Scientist: What sort of surface does this minibinder cover on its target, a bacterial polyketide cyclase/dehydrase/lipid transport protein?

The target sequence is: MQHIETEILINASPEKVWAILTDFERHPKWNPFIKSIEGEKTVGKQLKVFIQPPNGGGMTFRPEVLVFDASREFRWKGKLLFKGIFDGEHYFRLADAGNGATRFSHGEQFSGFLVALMGGTLEKTKVGFELMNEALKRECEQV

The 65-residue binder starts as: DEEEERERMKEEVKDLLEKLVEAKKDGDGEAMEELMERIMEMMEKADDDDDLANLKRLLKAALNQ

The predicted pose of the binder on its target:
């Protein structure tokens, strides 16, 4: 089991960061990592997410929403083929950092027997998270 | 039927993946090559299936690392 977590300070309120993060129709305009995301924002519903890291091929996932807690946490879980092969629980967390700012956490918990083969690939995934974090910061801080 | 065949294929892919991980632990490069060929051959028979396409990409990246 491996865990990736990244963090960034965004100079915008948690409510503003949340509004931009969850405006799925605009993701293709600013997000260099999650190229599209569609579906109901409701626990138990399935999303369609297309991820394409820089210089990489795209992958389509259909994860289930686990948490959709306004201005605090958005989380989903997907599996490859069957549970236990390669599973990912992806999350975004927002914490009030004071002075109108947000501490944005972005991570994923990986599990399943294929994780043993994926070490270097997971590091490249972390870079993709960091690129998204910077892009979200820029989007939120625009006037 | 078609749904049963696809489920059976996914189960066979799962079994082959388990053997691939064991072959890597054992350092058995010949077994790894044979298993990878078998898995890739099976995935070529799949239609436009996102799970299998994702798996193919992940395996190529991992084994070329």
């Amino acid at each position: 089991m491996q865990h990736i977590e990244t963090e960034i300070l965004i100079n915008a309120s948690p409510e503003k960061v949340w509004a931009i993060l969850t405006d799925f129709e605009r993701h293709p305009k600013w997000n260099p990592f999650i190229k599209s995301i569609e579906g109901e924002k409701t626990v138990g519903k399935q999303l369609k997410v297309f991820i394409q890291p820089p210089n990489g091929g795209g992958m389509t996932f259909r994860p289930e929403v686990l948490v959709f807690d306004a201005s605090r946490e958005f989380r989903w879980k997907g599996k490859l083929l069957f549970k236990g092969i390669f599973d990912g629980e992806h999350y975004f967390r927002l914490a009030d950092a004071g002075n109108g700012a947000t501490r944005f956490s972005h991570g994923e918990q990986f599990s399943g027997f294929l994780v043993a083969l994926m070490g270097g690939t997971l590091e490249k995934t972390k870079v993709g998270f960091e690129l998204m974090n910077e892009a979200l910061k820029r989007e939120c801080e625009q006037v | 039927d078609e749904e049963e065949e696809r489920e059976r294929m996914k189960e066979e892919v799962k079994d082959l993946l388990e053997k691939l991980v064991e072959a890597k632990k054992d350092g058995d490069g010949e077994a790894m090559e044979e298993l990878m060929e078998r898995i890739m051959e099976m995935m070529e028979k799949a239609d436009d299936d996102d799970d299998l396409a994702n798996l193919k990409r992940l395996l190529k990246a991992a084994l070329n690392q």

Colleague: A mostly hydrophobic one. Binder helix 1 lies against the target's L81, F82 and I85 in a loop, and F113 and L117 in a helix. Binder helix 3 covers the target from G57 to R62, along with L80, L81, F86 and M118. Every structure and binding effect we discuss is predicted by computation, not measured. Each variant is compared with the parent sequence, the best design up to that point.

Scientist: Take E to Q at binder position 11, where the glutamate rests against the target's F82. What happens?

Colleague: Predicted binding is essentially unchanged, so the parent sequence stays. The variant can't be placed reliably on the target, which leaves the glutamine's contacts unknown.

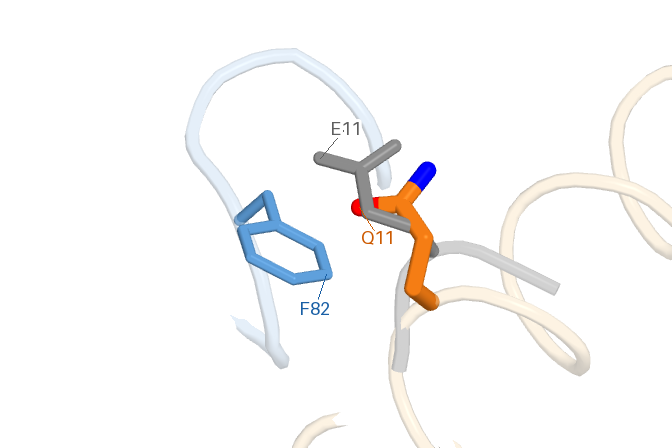
E to Q at position 11 near target F82, with the old side chain gray, the new one orange and target residues blue. In every panel, a dashed line is a polar contact in that particular model; a bond that most other predictions lack is treated as absent in the text.

Scientist: And E to D at position 7, in helix 1? That glutamate only grazes the target's F82.

Colleague: It is predicted to bind about as well, and isn't kept. The modelled pose is too uncertain to say where the shorter side chain goes.

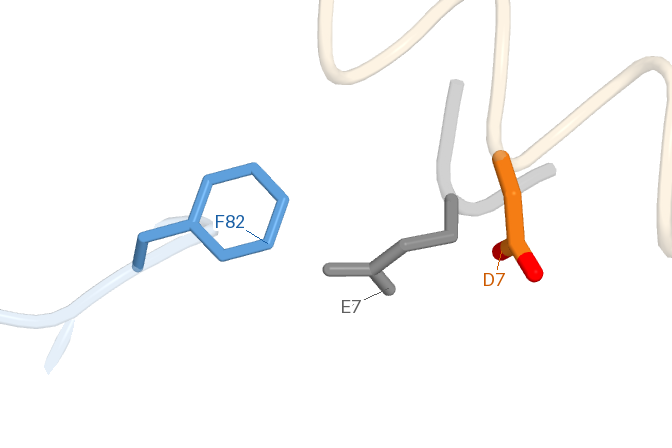
E to D at position 7, beside target F82.

Scientist: The binder's V13 just brushes the target's L81. What about V to I at position 13?

Colleague: That is a predicted gain, and it joins the parent sequence. Isoleucine also makes only marginal contact with L81, so the contacts don't explain it. The extra carbon may improve packing within the binder.

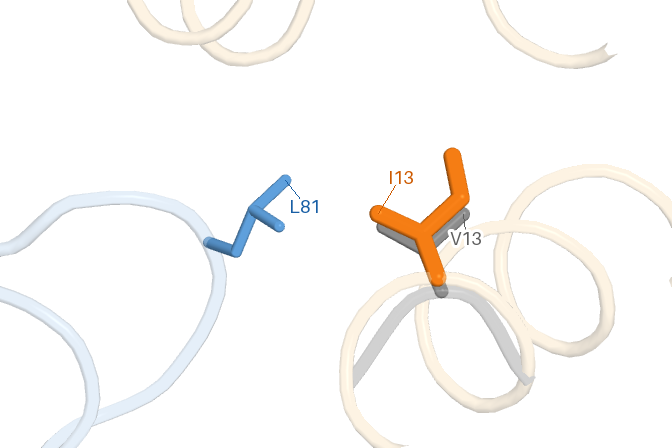
V to I at position 13, next to target L81.

Scientist: Suppose we combine L to N at position 20, N to H at position 54 and Q to L at position 65. On the target, the leucine touches L117, the asparagine touches M59 and hydrogen-bonds to the T60 backbone, and the glutamine lies against G120, bonding to its backbone.

Colleague: The result is a large predicted loss, with no dependable pose. Giving up a hydrophobic contact or the backbone bonds could be responsible, but the mutations can't be separated.

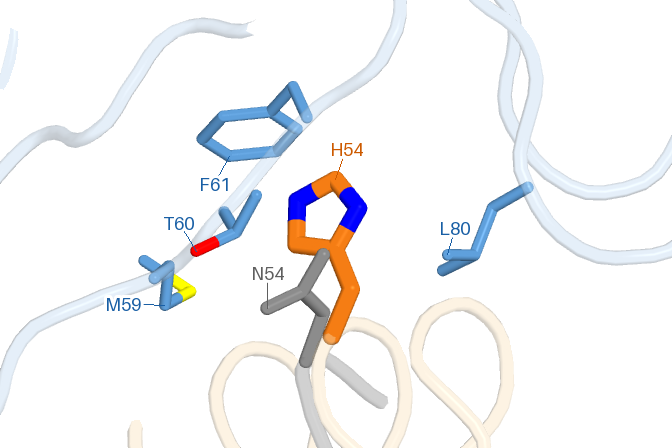
N to H at position 54, with target M59, T60, F61 and L80.

Scientist: What does R to V at position 57 do? This helix 3 arginine lies on the target's G57 and M59 and hydrogen-bonds to the G58 backbone.

Colleague: The variant is predicted to bind better and becomes the parent sequence. Valine still meets G57 and M59, without the hydrogen bond. Apparently a compact nonpolar group is enough here, and it may cost less to hold still than a flexible arginine.

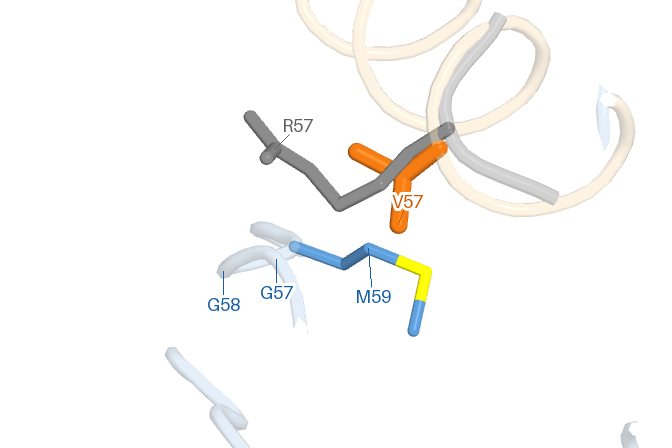
R to V at position 57, by target G57, G58 and M59.

Scientist: How about E to K at position 18, where the glutamate leans on the target's F113?

Colleague: There is no real predicted change, so glutamate stays. Lysine touches F113 too, which suggests the ring meets the carbon stem of either side chain and cares little about charge.

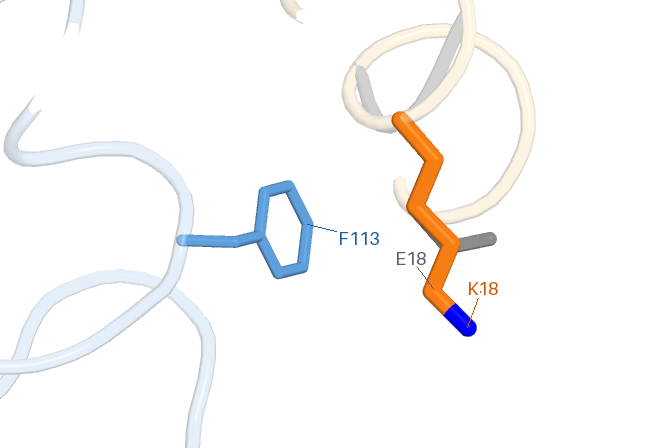
E to K at position 18, against target F113.

Scientist: And K to E at position 14? In the parent sequence, that lysine contacts the target's F82 and I85.

Colleague: This one is predicted to bind worse. Glutamate keeps both contacts and adds F113, while the binder's A62 leaves the target's M118. The binder may sit a little differently, though the local contacts offer no clear cause.

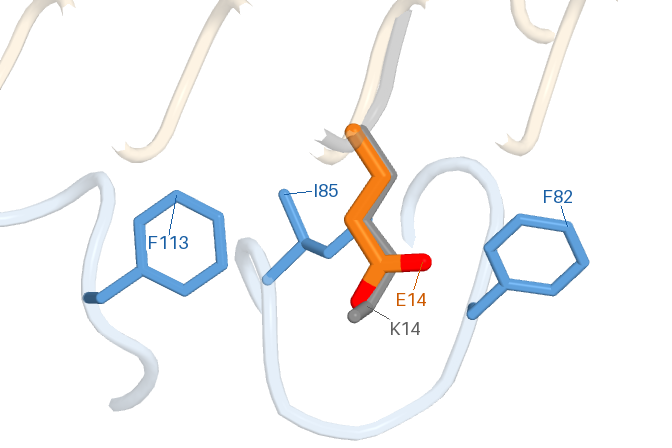
K to E at position 14, among target F82, I85 and F113.

Scientist: Consider E to D at position 7, E to D at position 18 and L to I at position 55. The old residues skim the target's F82, touch F113 and touch L80, respectively.

Colleague: Together they give a large predicted loss. The binder's D7 has no lasting contact, D18 stays on F113, and I55 meets the target's L80, L81 and L114. Binder D51 and N54 gain L80, but L17 loses F113, V21 loses L114 and A62 loses M118. Isoleucine branches near the backbone and might shift the helices, although either aspartate could contribute.

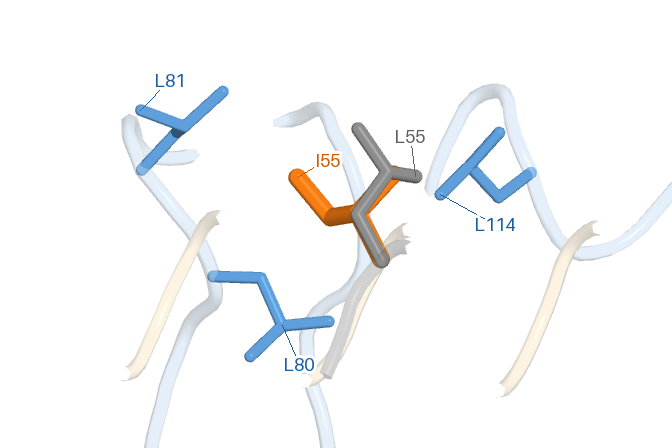
L to I at position 55, with target L80, L81 and L114.

Scientist: What about E to Y at position 7, where glutamate hardly reaches the target's F82?

Colleague: A predicted gain, and tyrosine is carried forward. It settles against F82, and the binder's K14 picks up the target's F113. An aromatic ring probably covers the phenylalanine in a way that neither glutamate nor aspartate can.

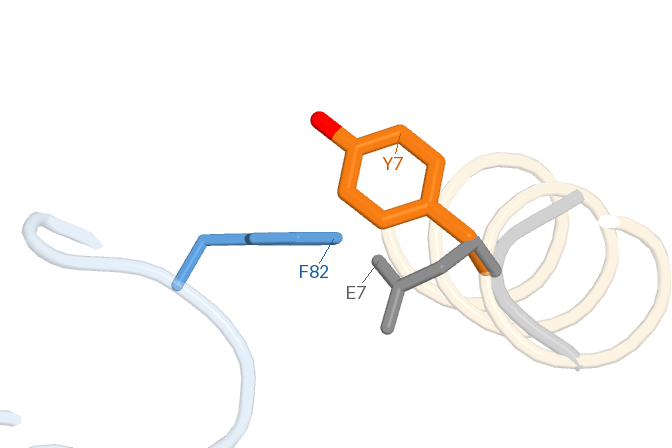
E to Y at position 7, beside target F82.

Scientist: Now take E to A at position 18, L to I at position 20 and L to Q at position 55. Their current target partners are F113, L117 and L80, in that order.

Colleague: That variant is predicted to bind far worse, and its placement is uncertain. A polar glutamine facing L80 is a plausible cause, but the other mutations may matter too.

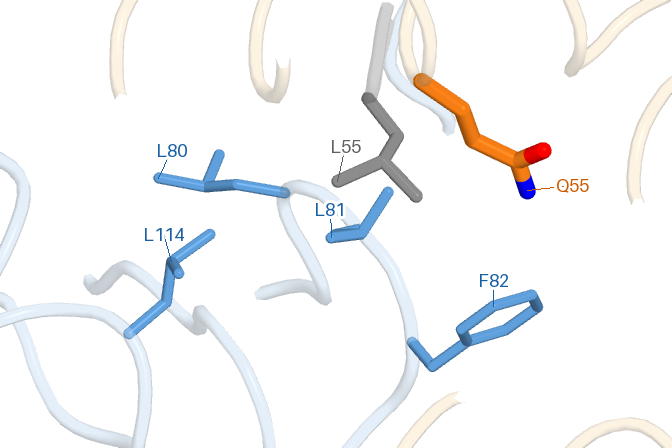
L to Q at position 55, with target L80, L81, F82 and L114.

Scientist: What comes of M to L at position 9, a helix 1 residue with no consistent target contact?

Colleague: Predicted binding holds level, and methionine remains. Leucine doesn't engage the target either, so this looks like a tolerated exchange outside the interface.

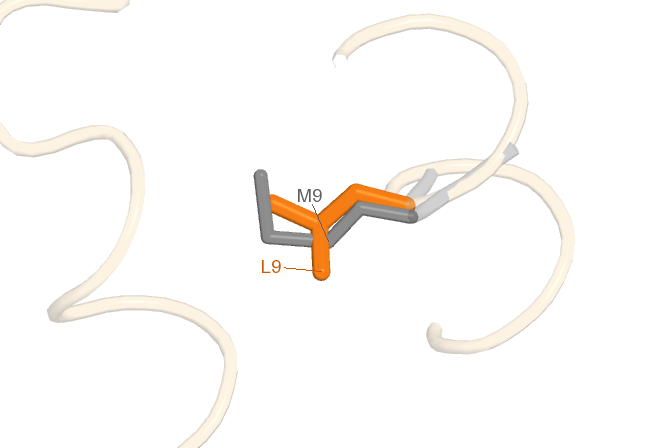
M to L at position 9, with no target residue close enough to draw.

Scientist: The binder's D51 touches the target's L81 and hydrogen-bonds to its backbone. How does D to W at position 51 fare?

Colleague: It brings a large predicted loss. Tryptophan contacts L81 and F82, but the hydrogen bond is gone. The binder's Y7 and E11 also lose F82, and K10 loses L81. The bulky ring seems to remove a polar anchor and crowd helix 1 off that loop.

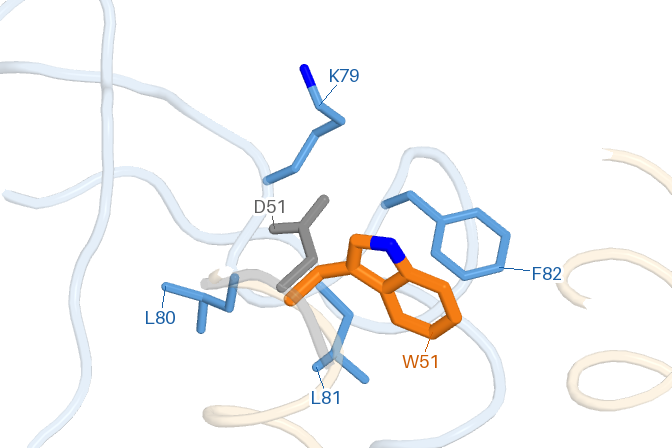
D to W at position 51, with target K79, L80, L81 and F82.

Scientist: What about E to K at position 11, E to K at position 18 and N to A at position 54? The glutamates touch the target's F82 and F113, respectively, and the asparagine touches M59 and bonds to the T60 backbone.

Colleague: The combination is predicted to bind better, so all three enter the parent sequence. The binder's K11 only skims F82, K18 keeps F113, and L52 gains the target's L81. A54 gives up the hydrogen bond and sits against M59 and F61, where a small nonpolar group may fit more closely. The mutation at 18 is neutral alone in an earlier parent sequence, which points toward 11 or 54 without isolating either.

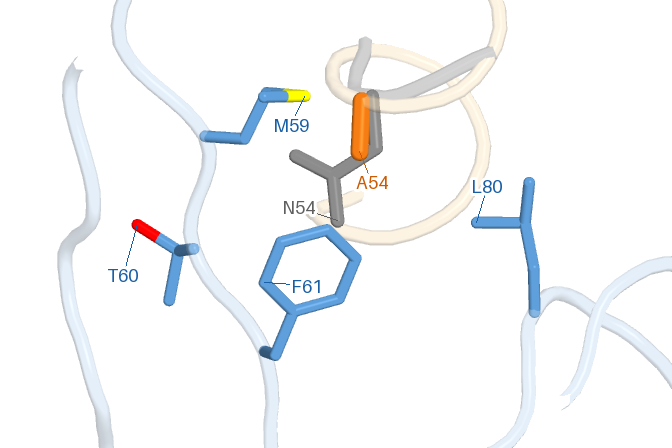
N to A at position 54, with target M59, T60, F61 and L80.

Scientist: And V to Y at position 21? This valine sits among the target's F113, L114 and L117.

Colleague: Here the predicted loss is large. Tyrosine keeps F113 and reaches A116 but loses both leucines, while the binder's K14 comes off F113 and L17 off L114. The ring is probably too big for the space valine fills.

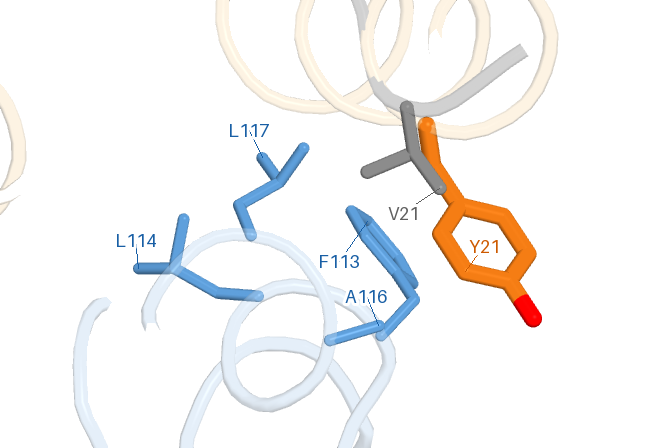
V to Y at position 21, with target F113, L114, A116 and L117.

Scientist: Take K to W at position 10, K to L at position 14 and L to F at position 58. On the target, the first touches L81 and F82, the second F82, I85 and F113, and the third M59, F86 and M118.

Colleague: It is predicted to bind much worse. The binder's W10 retains only L81, L14 merely brushes L81 and I85, and F58 trades M59 for L114 and L117. Binder K24 gains A116, but Y7 loses F82, V21 loses L114 and D51 loses L80. Added hydrophobicity apparently can't make up for a disturbed fit, though no single mutation can be blamed.

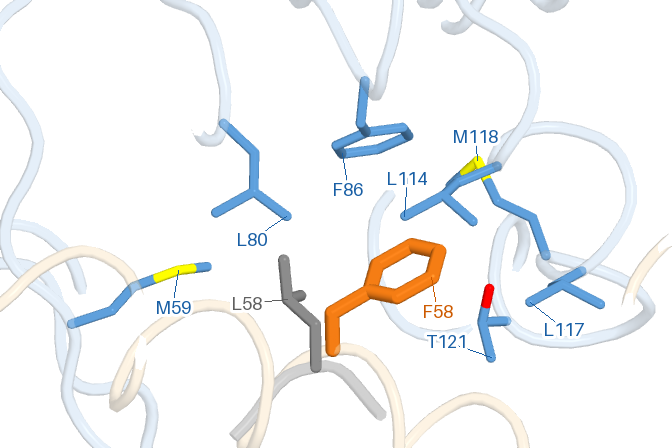
L to F at position 58, with target residues including M59, F86, L114, L117 and M118.

Scientist: What does D to P at position 47 do? The aspartate is in a binder loop, without a stable target contact.

Colleague: It makes no appreciable predicted difference and isn't adopted. Proline also stays clear of the target, and the loop presumably accommodates its rigid backbone.

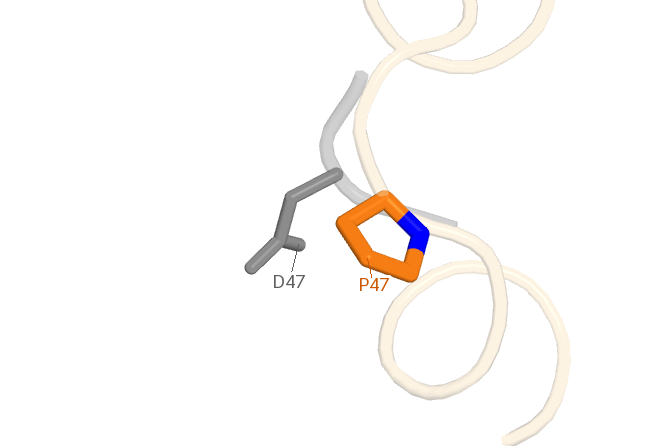
D to P at position 47, with no target residue near enough to show.

Scientist: How about L to V at position 55, where leucine rests on the target's L80?

Colleague: That is a predicted loss. Valine touches L80 and L81, while the binder's A54 moves from the target's F61 to L80. Leucine's shape and preference for helices may seat helix 3 better. That would also fit the isoleucine and glutamine variants, though they carry other mutations.

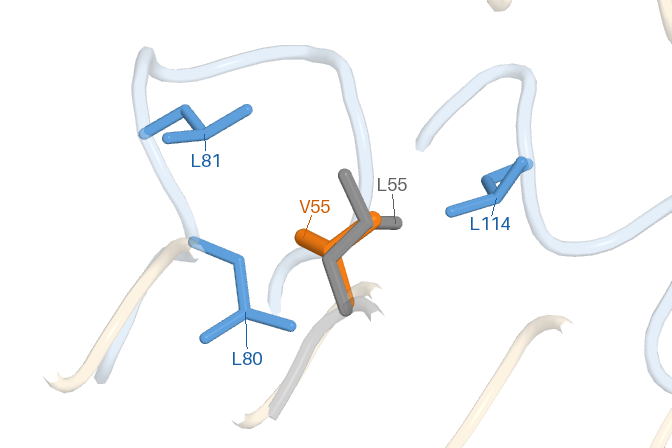
L to V at position 55, with target L80, L81 and L114.

Scientist: And D to W at position 51 in the present parent sequence? The aspartate now touches the target's L80 and L81 and bonds to the L81 backbone.

Colleague: The variant is predicted to bind far worse. No trustworthy pose emerges, but tryptophan can't accept a hydrogen bond as aspartate does, so the earlier explanation may hold.

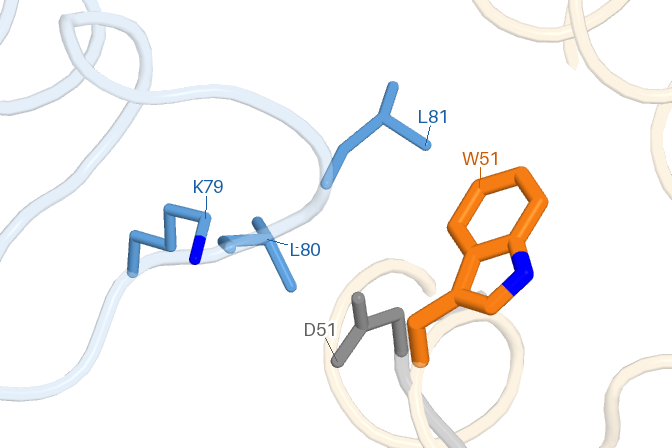
D to W at position 51, with target K79, L80 and L81.

Scientist: Which design comes out best overall?

Colleague: The one carrying Y7, K11, I13, K18, A54 and V57. It is predicted to bind far better than the start, and its interface is modelled with confidence.

Its sequence is: DEEEERYRMKKEIKDLLKKLVEAKKDGDGEAMEELMERIMEMMEKADDDDDLAALKVLLKAALNQ

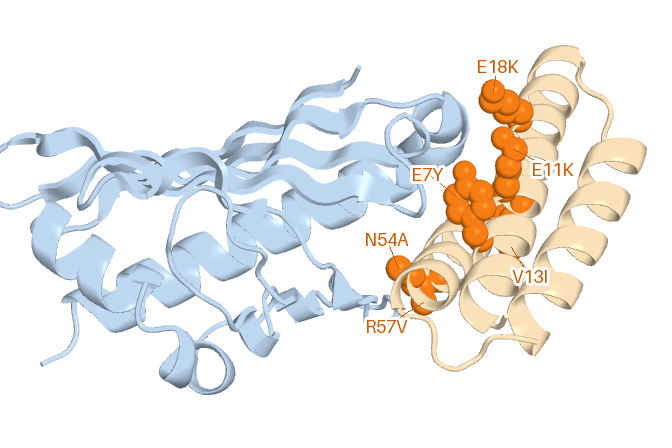
The final complex, with the target pale blue, the binder pale orange and side chains that differ from the start as orange spheres.

Scientist: So what does this target want from a binder?

Colleague: The predictions favor nonpolar side chains sized to fit, with a few polar anchors. On binder helix 1, that means tyrosine at 7 against the target's F82, long lysine stems at 10 and 14 along the same loop, and isoleucine at 13. Binder L17, L20 and a small V21 cover the target's F113, L114 and L117, while position 18 accepts either charge.

On binder helix 3, they favor D51 bonded to the target's L81 backbone, leucine at 55 on L80, and compact V57 beside M59. Binder A54 and L58 also meet M59, and D50 forms a salt bridge with the target's R62, though none of these three is tested alone. The predictions argue against bulky rings at 21 and 51, glutamate at 14, and replacing the leucine at 55. Even on this hydrophobic surface, a new contact can come with a predicted loss when other binder residues lose theirs.